# Fitting an antibody to an N-acetyltransferase: worked questions

The target is an N-acetyltransferase from Gammaproteobacteria, possibly one domain of the full protein.

Target sequence: MTDVQHLPDEHRFVILHEGHEALLTYRLFKNGAQNAIDFNSTFVPPEFRGNGFAEKLVRAGIKWAKEQGYELHASCWYAAKFIR

Starting design, an antibody Fv with each chain numbered sequentially (H: and L: mark binder residues; target residues carry no prefix): VH: QVQLVQSGAEVKKPGASVKVSCKASGYNIRYNHIHWVRQAPGQGLEWMGEIFPPVGKTNYNEKFNTRVTMTRDTSTSTVYMELSSLRSEDTAVYYCVLQGSYIETDDWYYWGQGTTVTVSS VL: DIQLTQSPSFLSASVGDRVTITCSASTSVNYVEWYQQKPGKAPKLLIYTTSNLQSGVPSRFSGSGSGTEFTLTISSLQPEDFATYYCHQDLNNRWTFGQGTKLEIK

A model of the two together, with the target as the first chain:
């Protein structure tokens, strides 16, 4: 089954499935003394639509970011829905 | 050290096309978005669109979407912006802009040096 | 599309003055960037994510704000600060820029 992989050197989370890739990208920054993260792009190929991969990616990214103690931000409209 | 180097100045006639290249060094463009911004003489900054090189997805400003094409070649760390059906009002400096990916050693955005495109008869 | 409106569009000031430029967004945005541009040069990033100074930018520059209202402040104007200033937003990877504020020496 398809699992979310975290590629921290590339600042992204990915799902590889049947030769296609879905992804969530992020950027790290400082907000004052606080380390922060901006989830800035979510992409699911048309071939994957309806499988819940965008949600899987965003939830994995948020879980990881919380474990790091990052302040959460999203400039991507989809990811922003999960941060409120 | 990240650098964006753009192709040289172009002089074009109305109705022609121009293709501007933007080569990144010190950074793998597979990681983040590249934007194109232009500035006509004496005018402000105008966003044209962006490409996400990992998958080649583009997002164009509606103003340009029938005339602009953005592509990438990840093997050479190069993106391209092509603007067709040129008009005199397309005379501008064209910039590529890369989103940085790491707080401690990166800038938030990296700007190319600009490419002057002059459209004249 | 999100409009950014800068105020003022033109400002005349003296060396040593405190200068404030505002940027108003037509709808809420997460943060803005501020750029400085001199004639014939590419824009130079000063402030990212509303309040973070870009490397090499003097501490007399500062940014603040949230939601729809943002400011750039120069605490004590220097001769090299006479330029055009732009605010910028990047929500949903669809960029807009303010119309610019030209800052000239009085």
């Amino acid at each position: 089954m398809t699992d979310v992989q975290h590629l921290p050197d590339e600042h992204r989370f990915v799902i590889l499935h049947e030769g296609h890739e879905a992804l969530l990208t992020y950027r790290l920054f400082k907000n004052g003394a606080q380390n922060a993260i901006d989830f800035n792009s979510t992409f699911v190929p048309p071939e994957f639509r309806g499988n819940g991969f965008a949600e899987k990616l965003v939830r994995a990214g948020i879980k990881w970011a919380k474990e790091q103690g990052y302040e959460l931000h999203a400039s991507c409209w989809y990811a922003a829905k999960f941060i409120r | 050290q990240v650098q964006l180097v753009q192709s040289g100045a172009e002089v074009k006639k109305p109705g022609a096309s121009v293709k501007v290249s933007c080569k990144a060094s010190g950074y793998n463009i597979r990681y983040n978005h590249i934007h194109w911004v232009r500035q006509a003489p004496g005018q402000g900054l105008e966003w044209m669109g962006e490409i996400f090189p990992p998958v080649g997805k583009t997002n164009y400003n509606e103003k340009f979407n029938t005339r602009v094409t953005m592509t990438r070649d990840t093997s050479t760390s190069t993106v391209y912006m092509e603007l067709s059906s040129l008009r005199s009002e397309d005379t501008a400096v064209y910039y590529c802009v890369l989103q940085g990916s790491y707080i401690e050693t990166d800038d938030w955005y990296y700007w190319g040096q600009g490419t002057t495109v002059t459209v004249s008869s | 599309d999100i409009q950014l409106t800068q105020s003022p569009s033109f400002l005349s000031a003296s060396v040593g003055d405190r200068v404030t430029i505002t940027c108003s967004a037509s709808t809420s945005v997460n943060y803005v960037e501020w750029y400085q541009q001199k004639p014939g040069k590419a824009p130079k990033l000063l402030i990212y994510t509303t309040s973070n100074l870009q490397s090499g930018v003097p501490s007399r520059f500062s940014g603040s704000g949230s939601g729809t209202e943002f400011t750039l402040t120069i605490s004590s104007l220097q001769p090299e600060d006479f330029a055009t200033y732009y605010c910028h937003q990047d929500l949903n990877n669809r960029w807009t820029f303010g119309q610019g504020t030209k800052l000239e020496i009085k």

All structures and binding outcomes here are computer estimates drawn from predicted interfaces; nothing has been measured.

## The base of CDR-H3, at Arg27 and Phe29

Q: In the starting design, H:Trp108 in CDR-H3 packs on the target's Arg27 and Phe29, and its backbone hydrogen-bonds to Arg27. Is H:W108F something I'd regret ordering, binding-wise?

A: Probably; predicted binding gets worse, and the starting design remains the incumbent. The model gives no trustworthy placement for H:Phe108, so there are no new contacts to read. A likely reason is size: phenylalanine is still aromatic but smaller than tryptophan, so it can cover less of Arg27 and Phe29.

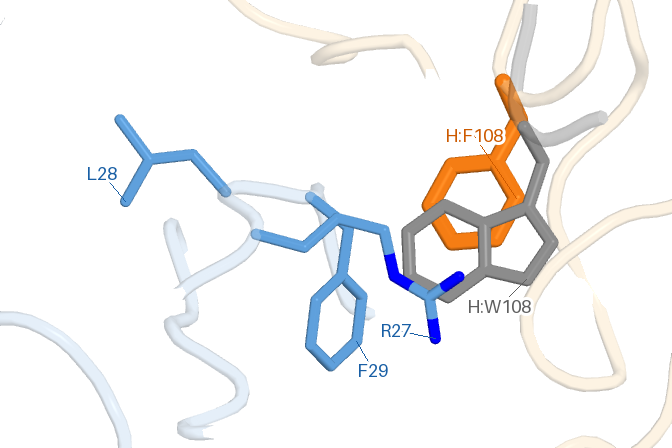
Close-up of H:W108F with target residues Arg27, Leu28 and Phe29; the old side chain is gray, the new one orange and the target's residues blue. Only one of the repeated predictions is pictured each time, with dashes for its possible hydrogen bonds; the text goes by what most predictions agree on, which may be fewer bonds.

## The light chain, at Asp38, Ser75 and Trp77

Q: L:Tyr31 in CDR-L1 hydrogen-bonds to the target's Asp38, while L:Leu91 in CDR-L3 packs on Ser75. I'm deciding whether to order the L:Y31K + L:L91Y mutant. Does it bind the target better or worse than the incumbent?

A: Better; binding is predicted to improve, and both changes are carried forward. L:Lys31 makes only slight contact with Asp38 and Ser75, while L:Tyr91 packs on Ser75 and also reaches Trp77. Nearby, L:Tyr48 now packs on Phe29, and the side chain of L:Asn52 bonds to Asn31 instead of the backbone of Lys30. The larger aromatic surface at 91 may help, as may a positive charge near Asp38, but the changes came together and cannot be credited separately.

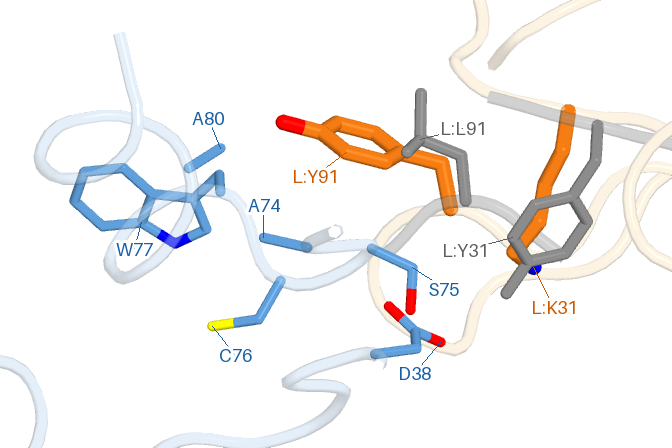
Close-up of L:Y31K and L:L91Y with target residues Asp38, Ala74, Ser75, Cys76, Trp77 and Ala80.

## The middle of CDR-H3, from Arg27 to Lys30

Q: In the new incumbent, H:Tyr102 in CDR-H3 packs on the target's Leu28. Does H:Y102T make this binder a better binder?

A: Yes, a far better one by prediction, and the change is kept. H:Thr102 forms a backbone-to-backbone hydrogen bond with Leu28, and its side chain bonds to the backbone of Lys30. Around it, the side chain of H:Ser101 bonds to the backbone of Leu28 and gives up its packing on His11, which H:Glu104 now packs on and hydrogen-bonds to. The likely reason is that a small, polar side chain suits the exposed backbone of this target strand better than a bulky ring.

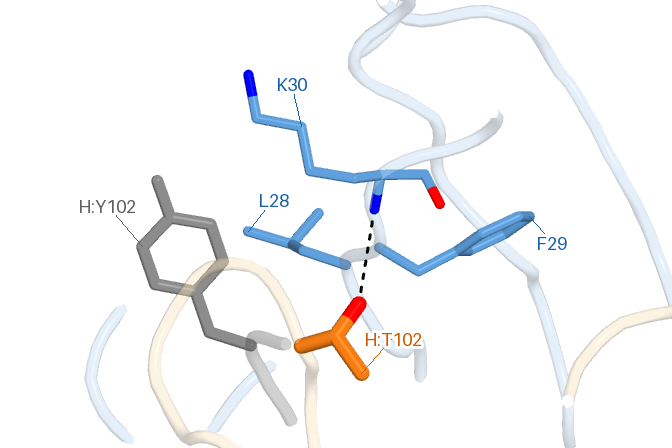
Close-up of H:Y102T with target residues Leu28, Phe29 and Lys30, the old binder laid onto the new pose.

Q: H:Gln99, earlier in the same loop, packs on the target's Arg27. Would you be able to tell me whether H:Q99V damages the interface between this binder and the target?

A: Yes, binding likely suffers, and by a large margin; the incumbent stands. The model does not settle on a dependable position for H:Val99. Valine is smaller than glutamine and cannot hydrogen-bond through its side chain, which probably makes it a poorer neighbor for a charged, polar arginine.

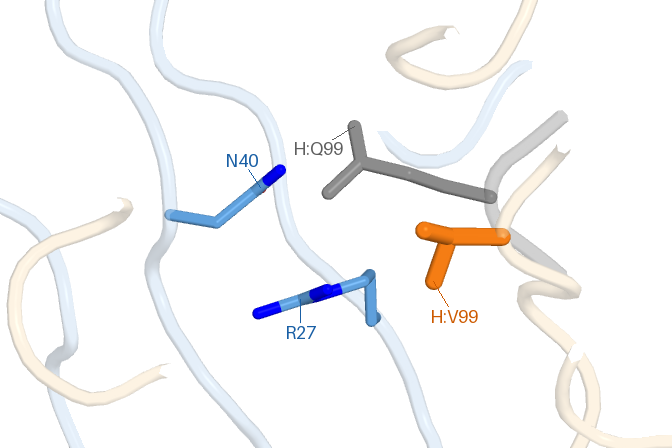
Close-up of H:Q99V with target residues Arg27 and Asn40.

Q: H:Ile103 packs on the target's Leu28, Phe29 and Asn35. Is H:I103T expected to increase the affinity of the binder for the target?

A: No; a large decrease is expected, and the incumbent is unchanged. H:Thr103 packs on Phe29 alone. Elsewhere, H:Pro54 loses Arg12, H:Thr102 loses its side-chain bond to the Lys30 backbone, and H:Val55 moves from Leu23 to Phe43, while H:His33 gains a hydrogen bond to Ser41. Threonine is smaller and more polar than isoleucine, so it probably gives the greasy Leu28 and Phe29 less cover.

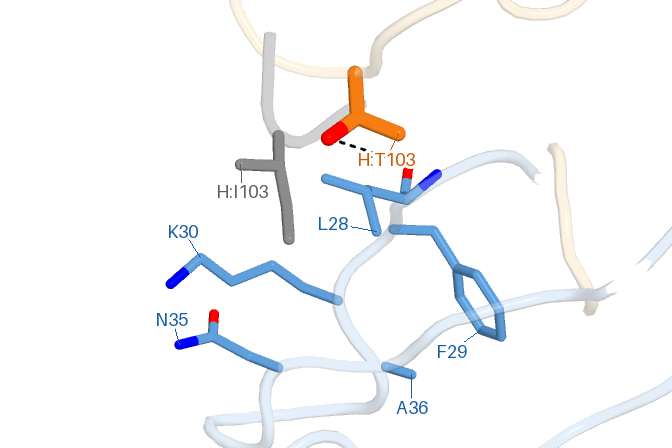
Close-up of H:I103T with target residues Leu28, Phe29, Lys30, Asn35 and Ala36.

## Across the edges: CDR-H1, CDR-H2 and CDR-L3

Q: H:Arg30 in CDR-H1 lies only lightly against the target's Glu10. L:Asn92 in CDR-L3 packs on Trp77, bonds through its side chain to the Trp77 backbone, and shares a backbone-to-backbone hydrogen bond with Ser75. In the computational model, does H:R30T + L:N92R tighten or loosen the complex with the target?

A: It loosens the complex, by a lot, so neither change is kept. H:Thr30 makes a faint contact with Arg12. L:Arg92 keeps the Ser75 bond and the packing on Trp77 but loses the side-chain bond to the Trp77 backbone. Farther off, H:Val55 loses Leu23, H:Tyr109 loses its hydrogen bond to Arg27, and L:Asn30 no longer packs on Ser75. The lost Trp77 bond may contribute, but the pair cannot show which change does the harm.

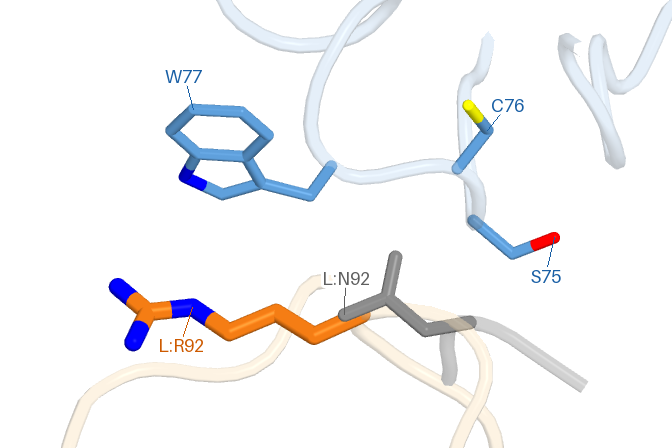
Close-up of L:N92R with target residues Ser75, Cys76 and Trp77.

Q: H:Pro54 in CDR-H2 packs on the target's Arg12. Is H:P54Y something I'd regret ordering, binding-wise?

A: Probably; predicted binding gets much worse, and the incumbent holds its place. Yet H:Tyr54 has contacts of its own: it hydrogen-bonds to Glu21 and packs on Glu21 and Leu23. H:Tyr31 also gains Arg12, H:His33 bonds to Ser41, and H:Val55 reaches Phe43. Against that, H:Val55 loses Leu23, H:Phe52 loses Thr25, and the backbone of H:Gly100 loses its bond to Arg27. Perhaps the bulkier side chain disturbs its neighbors, though the contacts alone do not account for so large a drop.

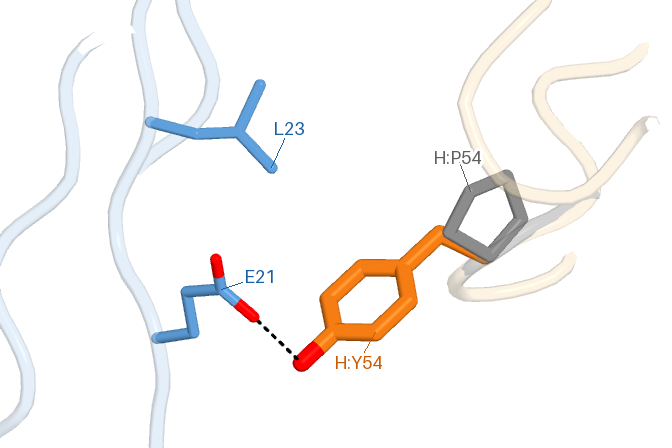
Close-up of H:P54Y with target residues Glu21 and Leu23, the old binder laid onto the new pose.

Q: The side chain of H:Ser101 in CDR-H3 bonds to the backbone of the target's Leu28, and L:Tyr91 in CDR-L3 packs on Ser75 and Trp77. I'm deciding whether to order the H:S101R + L:Y91L mutant. Does it bind the target better or worse than the incumbent?

A: Worse; binding is predicted to drop sharply, and the incumbent is retained. H:Arg101 packs on His11 and bonds to Leu28 backbone to backbone, while L:Leu91 keeps Ser75 but not Trp77. H:Thr102 loses its own backbone bond with Leu28, H:Pro54 loses Arg12, and H:Val55 trades Leu23 for Phe43. The backbone of H:Arg30 gains a bond to Arg12, and H:His33 gains one to Ser41. A large charged side chain may fit poorly at 101, but this paired test cannot separate that from the loss of the tyrosine.

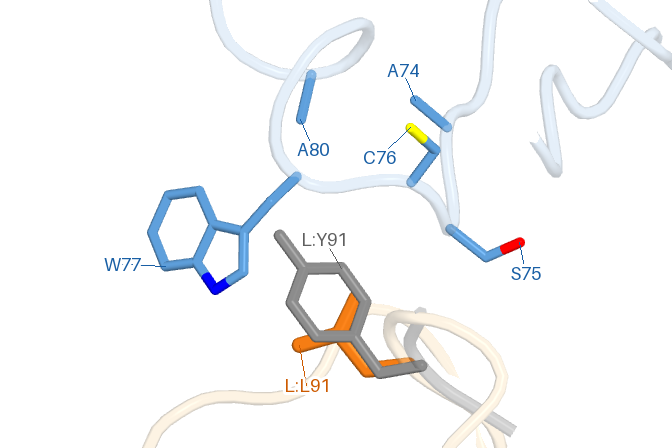
Close-up of L:Y91L with target residues Ala74, Ser75, Cys76, Trp77 and Ala80.

## CDR-H1 position 32, near Tyr26, Arg27 and Asn40

Q: H:Asn32 has only light contact with the target's Tyr26, Arg27 and Asn40. Does H:N32D make this binder a better binder?

A: No, a far worse one by prediction, and the incumbent continues. No reliable placement emerges for H:Asp32. The contacts do not explain this: a negative charge near Arg27 might have been expected to help.

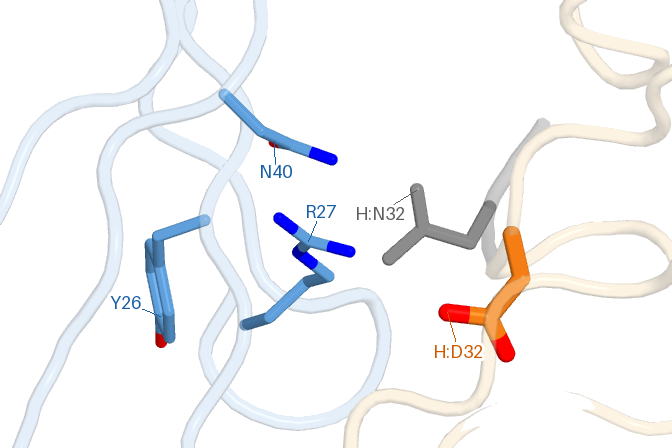
Close-up of H:N32D with target residues Tyr26, Arg27 and Asn40.

Q: At the same lightly touching H:Asn32, would you be able to tell me whether H:N32Q damages the interface between this binder and the target?

A: No, binding likely holds at about the same level, so the incumbent is not replaced. The side chain of H:Gln32 bonds to the backbone of Tyr26 and to Asn40, and packs on Arg27. At the same time, H:Tyr109 loses its hydrogen bond to Arg27 and L:Asp90 loses its salt bridge there. The likeliest reading is that gains and losses roughly cancel.

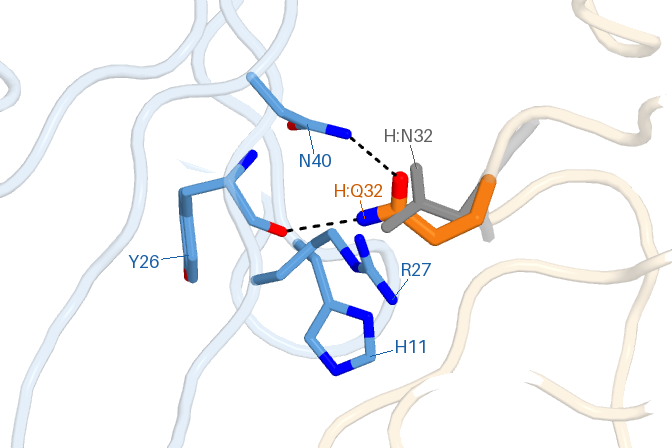
Close-up of H:N32Q with target residues His11, Tyr26, Arg27 and Asn40.

## Around Arg27, with CDR-H2 alongside

Q: L:Asp90 in CDR-L3 forms a salt bridge with the target's Arg27. Is L:D90T expected to increase the affinity of the binder for the target?

A: No; a large decrease is expected, and the incumbent keeps its aspartate. The model offers no dependable position for L:Thr90. Threonine is uncharged and cannot form a salt bridge with Arg27, which is the probable cause.

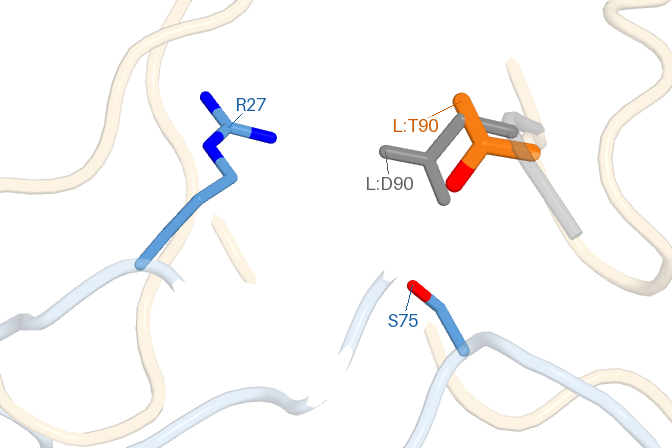
Close-up of L:D90T with target residues Arg27 and Ser75, the mutant laid onto the earlier design's pose.

Q: H:Val55 in CDR-H2 packs on the target's Leu23, and H:Tyr109 in CDR-H3 both packs on and hydrogen-bonds to Arg27. In the computational model, does H:V55W + H:Y109W tighten or loosen the complex with the target?

A: It loosens the complex, and the incumbent remains. H:Trp55 makes more contacts than valine did, packing on Glu21, Leu23 and Phe43 and hydrogen-bonding to Glu21. H:Trp109 still packs on Arg27 but no longer hydrogen-bonds to it. H:Tyr31 gains a bond to Glu10 and H:Gln99 one to Asn40, while H:Pro54 loses Arg12. The missing Arg27 bond is a plausible cost, but the two changes were not tested apart.

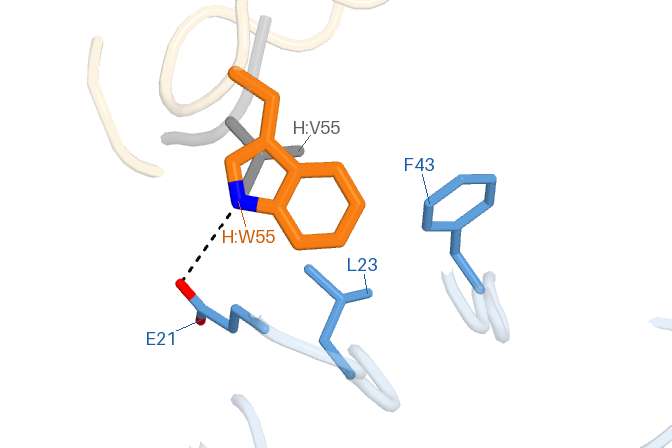
Close-up of H:V55W with target residues Glu21, Leu23 and Phe43.

Q: Back at H:Trp108, which still packs on the target's Arg27 and Phe29 and bonds to Arg27 through its backbone: is H:W108V something I'd regret ordering, binding-wise?

A: Probably; predicted binding gets far worse, and the incumbent stays. H:Val108 has no trustworthy placement either. Valine is smaller still than phenylalanine and not aromatic, so it likely covers even less of Arg27 and Phe29.

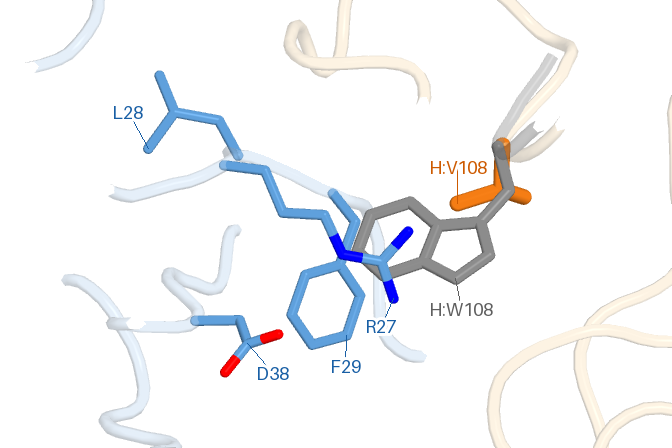
Close-up of H:W108V with target residues Arg27, Leu28, Phe29 and Asp38.

## CDR-L2 at Phe29, and the far side of CDR-H3

Q: L:Thr49 in CDR-L2 packs on the target's Phe29. I'm deciding whether to order the L:T49F mutant. Does it bind the target better or worse than the incumbent?

A: Better; binding is predicted to improve, and the change is carried forward. L:Phe49 packs on Phe29, Asp38 and His73. L:Asn30 and L:Lys31 gain hydrogen bonds to Ser75, and H:His33 packs on Thr25, while L:Tyr48 gives up its packing on Phe29 and L:Asn30 its packing on Ser75. The larger aromatic side chain probably offers Phe29 and His73 more surface than threonine can.

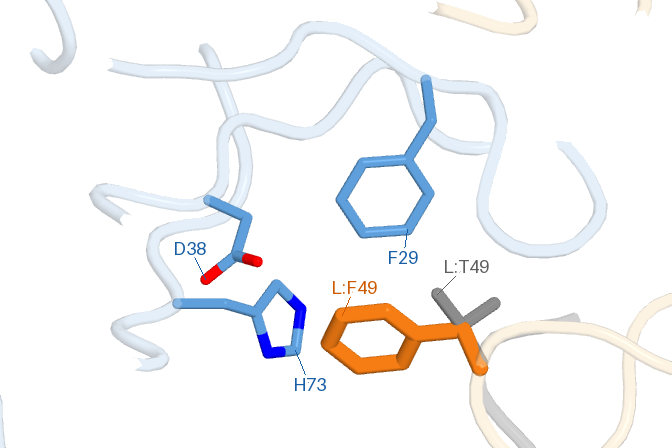
Close-up of L:T49F with target residues Phe29, Asp38 and His73.

Q: H:Glu104 in CDR-H3 packs on and hydrogen-bonds to the target's His11, and L:Tyr91 now packs on Ser75, Cys76 and Trp77. Does H:E104K + L:Y91L make this binder a better binder?

A: No, it's predicted to be no different, so the incumbent is kept. H:Lys104 still packs on His11 but without the hydrogen bond, and L:Leu91 touches Ser75 only. H:Asn32 gains a bond to the Tyr26 backbone and H:Ser101 packs on Leu28, though H:Arg30 now sits near the like-charged Arg12. These small gains may offset the losses, but the contacts do not settle it.

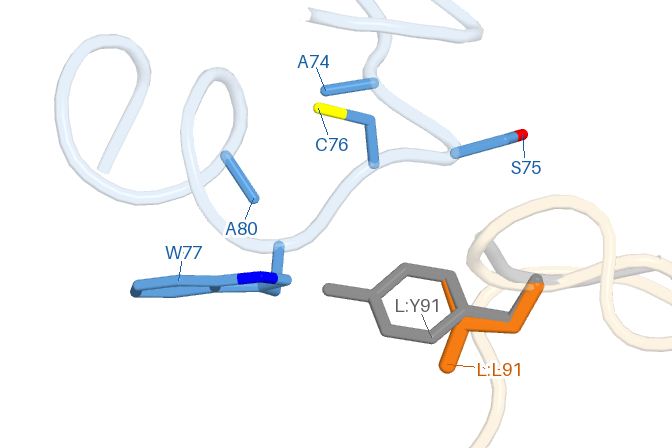
Close-up of L:Y91L with target residues Ala74, Ser75, Cys76, Trp77 and Ala80.

## The complete design

The overall best is the starting design with L:Y31K, L:L91Y, H:Y102T and L:T49F. It is predicted to bind far better than the start.

Final design: VH: QVQLVQSGAEVKKPGASVKVSCKASGYNIRYNHIHWVRQAPGQGLEWMGEIFPPVGKTNYNEKFNTRVTMTRDTSTSTVYMELSSLRSEDTAVYYCVLQGSTIETDDWYYWGQGTTVTVSS VL: DIQLTQSPSFLSASVGDRVTITCSASTSVNKVEWYQQKPGKAPKLLIYFTSNLQSGVPSRFSGSGSGTEFTLTISSLQPEDFATYYCHQDYNNRWTFGQGTKLEIK

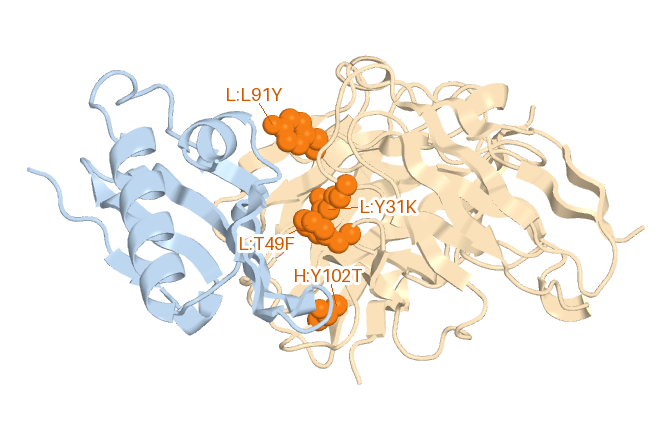
The whole final complex, with the target pale blue, the binder pale orange, and the side chains that differ from the start as orange spheres.

## What this target wants from a binder

The predictions favor a binder that surrounds Arg27 and covers the greasy strand beside it. Keep an acid at L:90 for Arg27, a glutamine at H:99 and a tryptophan at H:108; valine at H:99, and both phenylalanine and valine at H:108, fare worse. Keep isoleucine at H:103 against Leu28 and Phe29, and put a large aromatic at L:49.

Where CDR-H3 runs along the target's backbone, favor a small polar residue: threonine at H:102 clearly beats tyrosine. Serine at H:101 looks sensible, though arginine there was tried only alongside another change. At H:32, avoid aspartate; asparagine and glutamine are predicted to serve about equally well. At H:54, keep proline, since tyrosine looks costly despite its new contacts.

Other positions are less certain. Lysine at L:31 and tyrosine at L:91 helped as a pair, yet leucine at L:91 cost nothing overall when paired with lysine at H:104. Asparagine at L:92, arginine at H:30, valine at H:55 and tyrosine at H:109 are safest left alone, because changes there failed only in pairs. The broader caution is that new contacts do not guarantee better predicted binding if neighboring ones are lost.